A nanobody against a DUF600 family protein

A glutamate on one strand of the target, a DUF600 family protein from Alphaproteobacteria, lay near an arginine and a second glutamate, forming a charged patch beside a more hydrophobic surface. The binder was a nanobody of 115 residues, numbered here sequentially rather than by an antibody scheme. All structures were computer models, and all effects on binding were predicted from them rather than measured.

Target sequence: MTFDKVRADALIVEIGRMIAADPSYVSRDWIGAALVIEVAPRRRMYGFVYLADGDWEAETPGDFEIIEKAETLSDIMAVEDKRWTRCLVQLTQPGPELKIQFDYGSEDWNVSPSNHVEMVDKLRP

Starting nanobody: QVQLVESGGALVQPGGSLRLSCAASGFPLRLASARWYRQAPGKEREWVAGMFASDGSTSYEDSVKGRFTISRDDARNTVYLQMNSLKPEDTAVYYCNVVYLFSYWGQGTQVTVSS

In silico complex, binder last:
Amino acid sequence: MTFDKVRADALIVEIGRMIAADPSYVSRDWIGAALVIEVAPRRRMYGFVYLADGDWEAETPGDFEIIEKAETLSDIMAVEDKRWTRCLVQLTQPGPELKIQFDYGSEDWNVSPSNHVEMVDKLRP
Amino acid sequence: QVQLVESGGALVQPGGSLRLSCAASGFPLRLASARWYRQAPGKEREWVAGMFASDGSTSYEDSVKGRFTISRDDARNTVYLQMNSLKPEDTAVYYCNVVYLFSYWGQGTQVTVSS
């Protein structure tokens, strides 16, 4: 069984464009960005922007529509009850170039105050 | 439990000033980036101002630049938006937004600029 790859790819591109156009991202001279979008069990995001000097900042878009589009993407990609609950969007300047990965229920992208700095390096594009 | 509570919204005449407050609980605000958004009736929510956690640098939407100032008081765990030279087009519900691990939002406070 398969999913509609054309629809999925269009949504992925749109999500990437919405992230890069967010005022919090535009207002910073970033060279890389990483955003984990959770669609279940909770709808939330966490992420980082990476600066040329090696510094980083915790950053997420202010637009809730990004999570809604990620939910639609997860629904489109669902095959026989298998659906991802989180995705990682990574952007790299210039372009920016976009990479996306999906998580079907692992703990690999869990975040807490105790591992926050570790996740900065782990998610760096 | 993370909570954000905005206050300070009021009815004010054009040219007036207001200071909005966003009191945070459940986490130290000094570790978070803070933003103000606003939404006028029938319009999309728009970003107004931001302050980055790492270096405290600020940025502003063009129409408020020079009139609005975002600031933070770490001892009170509160972020502020000082609004000067208010115009009728500044009328909106103003929302506090912070990024600490995840993104959190307040309930909003109404600002009305009218004669």

The strand glutamate, target E57, initially hydrogen bonded with binder S33, A53 and S54. Binder R35 formed a salt bridge with target E59, while binder L101 and F102 covered the more hydrophobic surface. Each candidate was compared with the parent sequence, the best design up to that point. All mutations refer to the binder.

A53H/F102Q was predicted to destabilize the complex. In CDR2, histidine kept the backbone hydrogen bond to target E57 and added another bond and some packing. In CDR3, glutamine exchanged the phenylalanine's packing on target R44, M45, Y46 and V111 for a hydrogen bond to R44. The lost packing was a plausible cause, though the mutations were not separated.

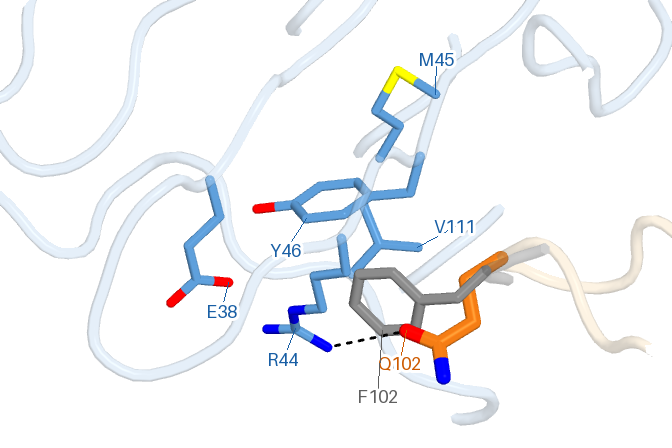
F102Q beside target R44, M45, Y46 and V111, with the old side chain gray, the new one orange and target residues blue. In every panel, a dashed line is a polar contact in that particular model; the text follows the consensus of the predictions, so the two can differ.

F102S also ranked lower. Serine hydrogen bonded to the backbone of target M45, and binder R45 and S103 gained packing on target F64 and T60, respectively. These additions apparently could not replace the broad surface of an aromatic ring.

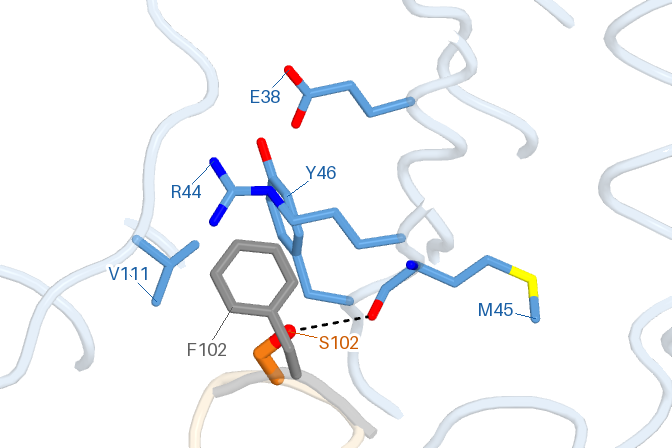
F102S with target R44, M45, Y46 and V111.

L101I, in CDR3, was predicted to be beneficial. Both side chains rested on target P113 and H116, but isoleucine contacted V111 where leucine had contacted S112. Branching closer to the backbone probably suited this surface and supplied a more hydrophobic partner. This candidate became the parent sequence.

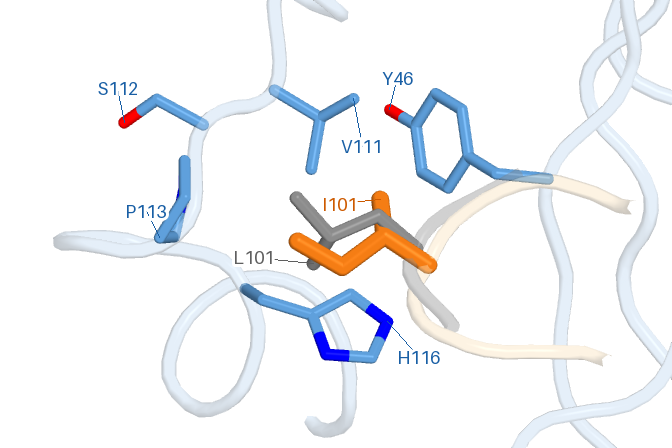
L101I among target V111, S112, P113 and H116.

With S33G/S54L, predicted binding was stronger. Glycine in CDR1 gave up the serine's hydrogen bond to target E57 and made no lasting contact. Leucine in CDR2 lost side-chain bonds to target R28 and E57, kept the backbone bond to E57, and packed against target D55. Exposed hydrogen bonds compete with water, so packing may have been worth more here, although neither mutation could be credited alone. Both were carried forward.

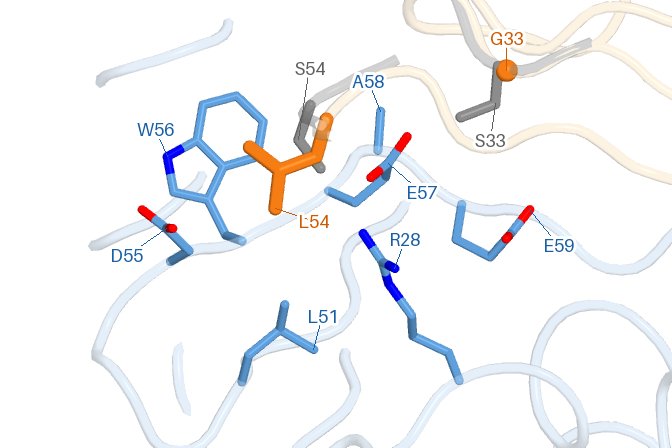
S54L and S33G near target R28, D55 and E57.

A53D/F102W ranked far lower. Aspartate retained the backbone bond to target E57 but brought a negative charge close to that glutamate. Tryptophan touched the same target residues as phenylalanine. Charge repulsion, a poor fit of the larger ring, or both could have been responsible.

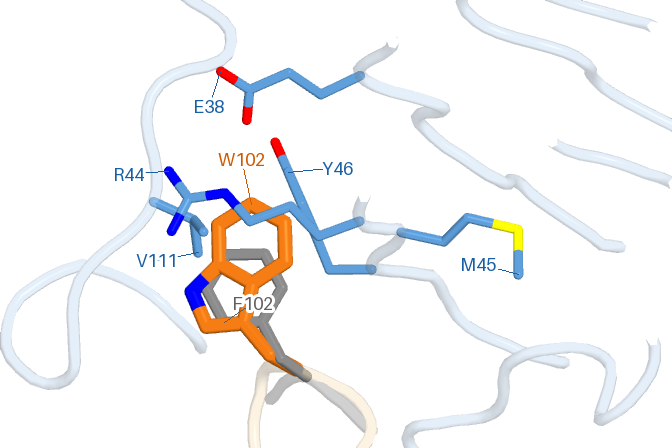
F102W against target R44, M45, Y46 and V111.

The reversion I101L was predicted to be deleterious. Contact shifted from target V111 back to S112, supporting the preference for isoleucine in a second sequence background.

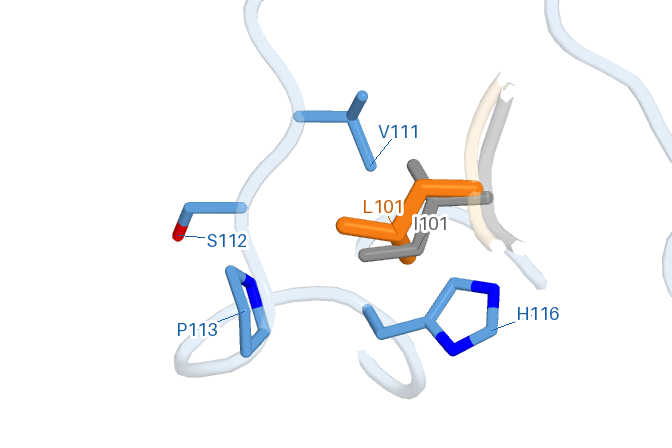
I101L beside target V111, S112, P113 and H116.

For L54N/S103L, predicted binding was much weaker. Asparagine lay against target E57 without the leucine's backbone bond or its packing on target D55. In CDR3, S103 had only grazed target M45 and T60, whereas leucine reached G62 and F64. Binder F52 also lost contact with target S27, so the new packing came with losses along CDR2.

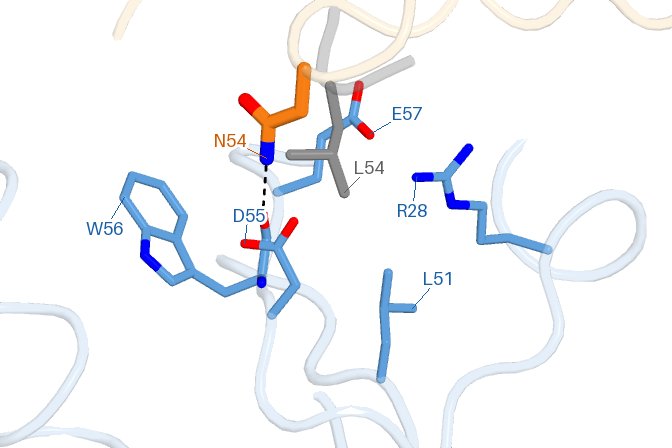
L54N near target R28, D55 and E57.

A53K was predicted to be neutral. Lysine kept the backbone bond to target E57 but formed no salt bridge with it, and binder S57 lost its bond to target R28. An opposite charge nearby evidently did not guarantee a useful pairing. The parent sequence was retained.

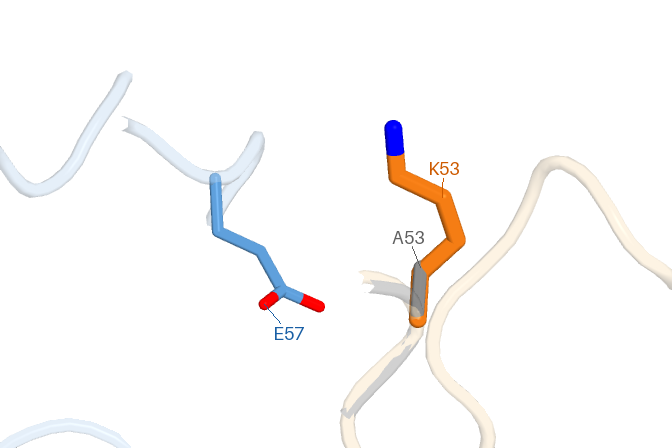
A53K next to target E57.

L54N on its own ranked worse. This time asparagine kept the backbone bond to target E57, packed on it, and hydrogen bonded to target R28 and D55. Those polar contacts seemed to be worth less than leucine's packing on D55. The loss was smaller than with L54N/S103L, suggesting that S103L had added a cost there.

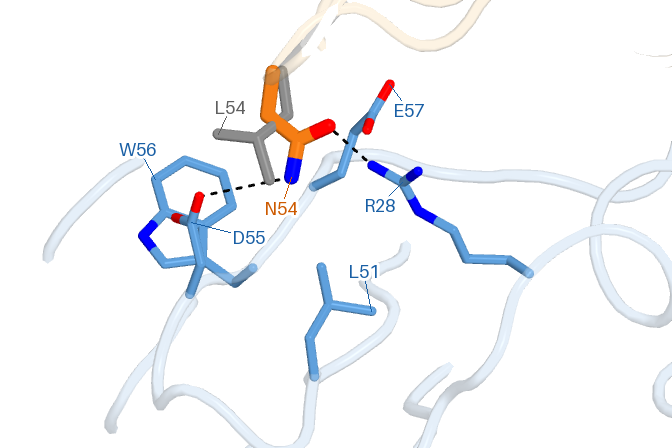
L54N with target R28, D55, W56 and E57.

I101D was predicted to destabilize the complex greatly. Aspartate only brushed target Y46, S112, P113 and H116, in place of isoleucine's firm packing. Elsewhere, binder S103 gained a bond to target T60, but binder D55 came close to the like charge of target E57. A short, charged side chain was probably a poor match for a valine and proline surface.

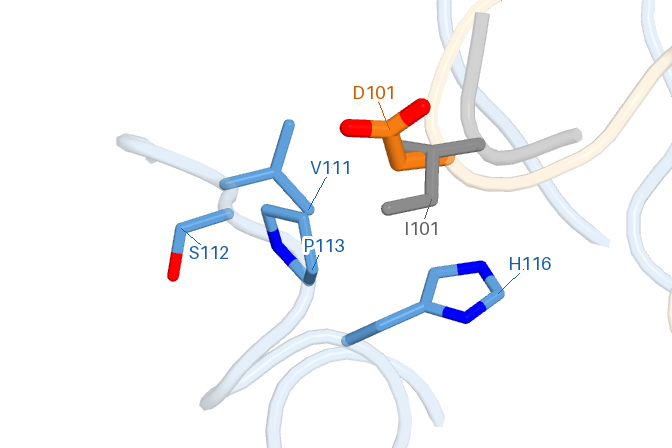
I101D facing target V111, S112, P113 and H116.

I101Y ranked far worse as well. Tyrosine contacted target V111, P113 and H116 just as isoleucine had, so the contacts did not explain the loss. The site may have required a compact shape as well as hydrophobicity.

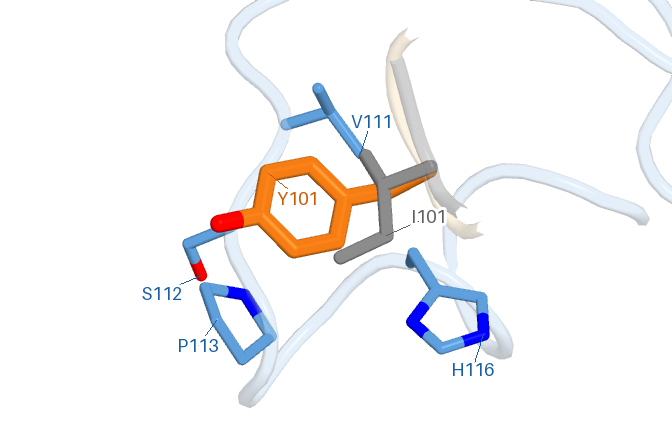
I101Y against target V111, P113 and H116.

R35F, in CDR1, was predicted to be strongly deleterious. Arginine had joined a salt bridge with target E59 to hydrogen bonds with target S24 and the T60 backbone. A phenyl ring could supply none of these. The variant had no reliable modelled pose, consistent with arginine anchoring the nanobody.

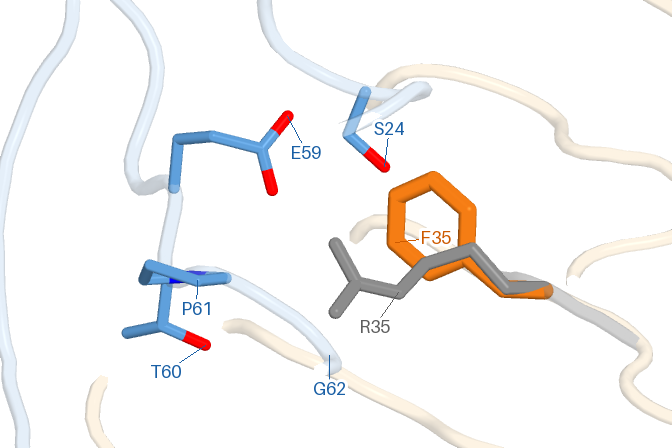
R35F laid onto the parent sequence's pose, near target S24, E59 and T60.

S57E, in CDR2, left predicted binding about the same. Serine had hydrogen bonded to target R28, while glutamate hardly reached it despite the complementary charge. The serine's bond thus appeared dispensable, and the mutation was not kept.

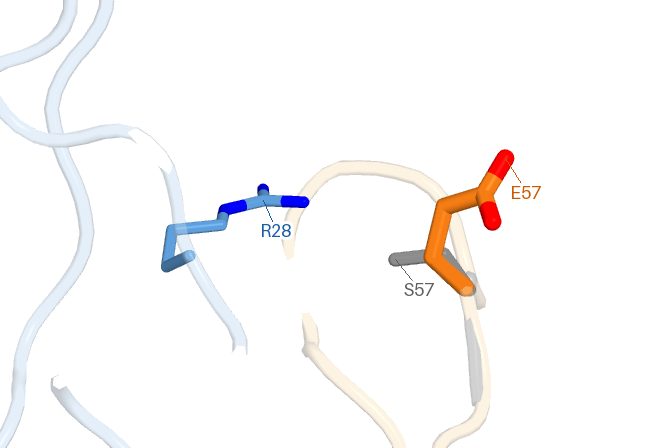
S57E beside target R28.

F52M/S59N ranked much lower. In the parent sequence, the CDR2 ring of F52 spanned target S24, S27, R28 and E57, but methionine held only R28 and E57. Asparagine replaced the hydrogen bond from binder S59 to target S27 with simple packing. Binder D55 and S57 also lost their salt bridge and hydrogen bond to target R28. Either mutation could have loosened the loop.

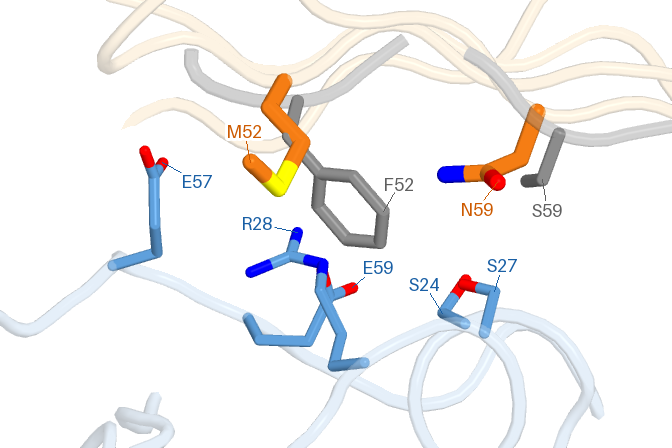
F52M and S59N with target S24, S27, R28 and E57.

S57N was predicted to be neutral and was not carried forward. Asparagine made only a glancing contact with target R28, and framework Y37 of the binder lost its packing on target G62. Again, giving up the serine's bond had little apparent cost.

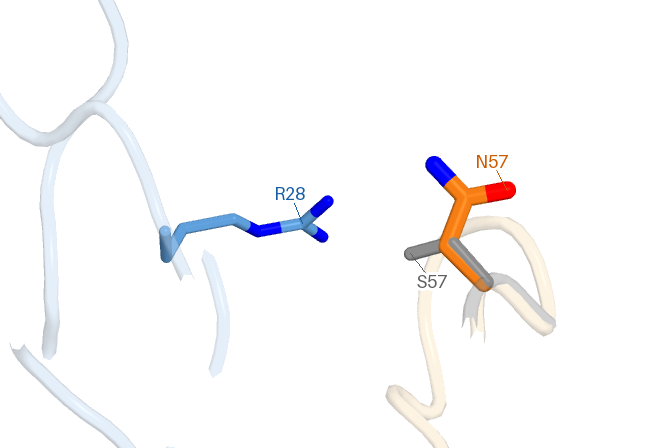
S57N near target R28.

Predicted binding was far weaker for R35M/L54F. Methionine lacked the charge and hydrogen-bond donors that arginine had offered target S24, E59 and T60, and phenylalanine enlarged the side chain that had packed on target D55. No pose could be assigned with confidence. The result echoed R35F, though the contribution of L54F remained unknown.

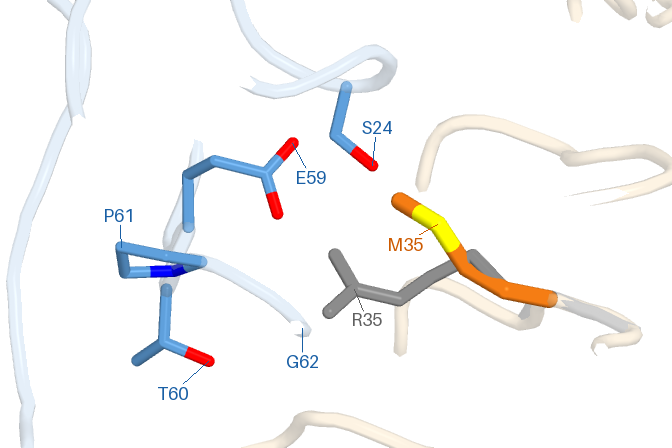
R35M placed on the parent sequence's pose, with target S24, E59 and T60.

F52R/F102W was predicted to destabilize the complex severely. Arginine hydrogen bonded to target S27 but lay against the like charge of R28, and binder D55, S57 and S59 lost their polar links to target R28 and S27. Tryptophan again preserved the contacts at position 102, and binder S103 gained a bond to target T60. Disruption of CDR2 was a likely cause, but the tryptophan could not be excluded.

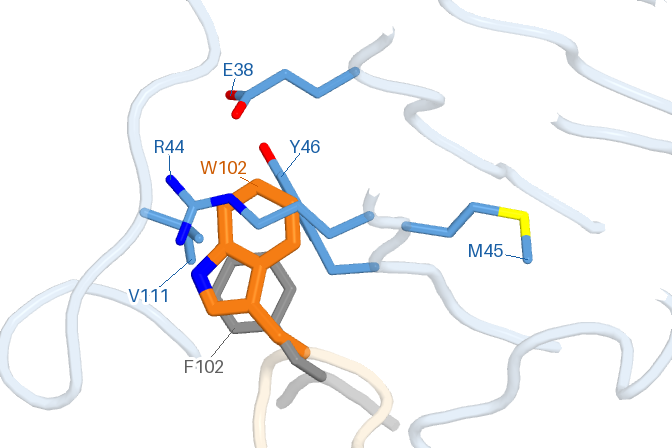
F102W among target R44, M45, Y46 and V111.

F52L ranked far lower. Of the phenylalanine's partners, leucine retained only target R28, and the polar links from binder D55, S57 and S59 were lost again. This single mutation suggested that the flat ring both covered the target and positioned its CDR2 neighbors, which hydrophobicity alone could not do.

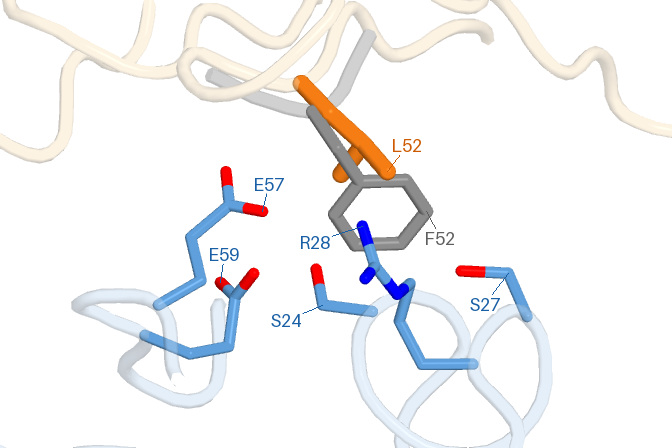
F52L with target S24, S27, R28 and E57.

F52L/S57V was predicted to be highly deleterious. It removed both the ring and the hydroxyl that had bonded to target R28, and the modelled pose was too uncertain for contacts to be read. Since F52L alone had caused a large predicted loss, the valine's role was unclear.

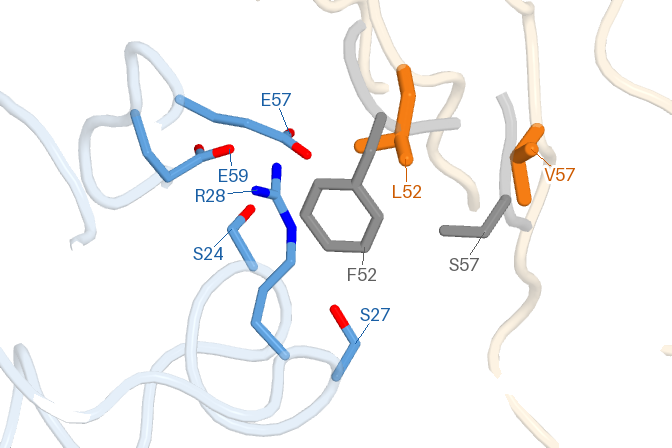
F52L and S57V near target S24, S27, R28 and E57.

The best design overall carried S33G/S54L/L101I. It ranked far higher than the starting nanobody, and its interface was predicted with confidence.

Final nanobody: QVQLVESGGALVQPGGSLRLSCAASGFPLRLAGARWYRQAPGKEREWVAGMFALDGSTSYEDSVKGRFTISRDDARNTVYLQMNSLKPEDTAVYYCNVVYIFSYWGQGTQVTVSS

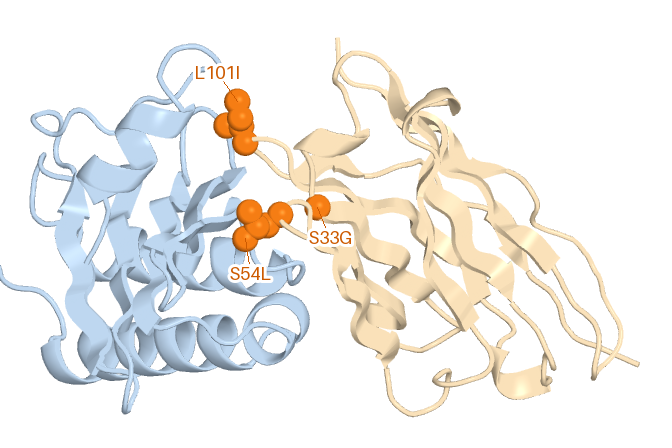
The whole final complex, with the target pale blue, the binder pale orange and side chains differing from the start as orange spheres.

For this target, the predictions favored arginine at binder position 35 to engage target S24, E59 and T60, and phenylalanine at 52 to lie across target S24, S27, R28 and E57. In CDR3 they favored isoleucine at 101 against target V111, P113 and H116, and phenylalanine at 102 against target R44, M45, Y46 and V111. Leucine at 54, adopted together with glycine at 33, was preferred for packing on target D55. Binder position 53, which bonded through its backbone, tolerated lysine, and 57 tolerated other polar residues.

The predictions argued against removing the charge at binder position 35 or the ring at 52, placing aspartate or tyrosine at 101, and trading the packing at 54 or 102 for hydrogen bonds from small polar side chains. Tryptophan at 102 and aspartate at 53 remained suspect, having appeared only in lower-ranked pairs.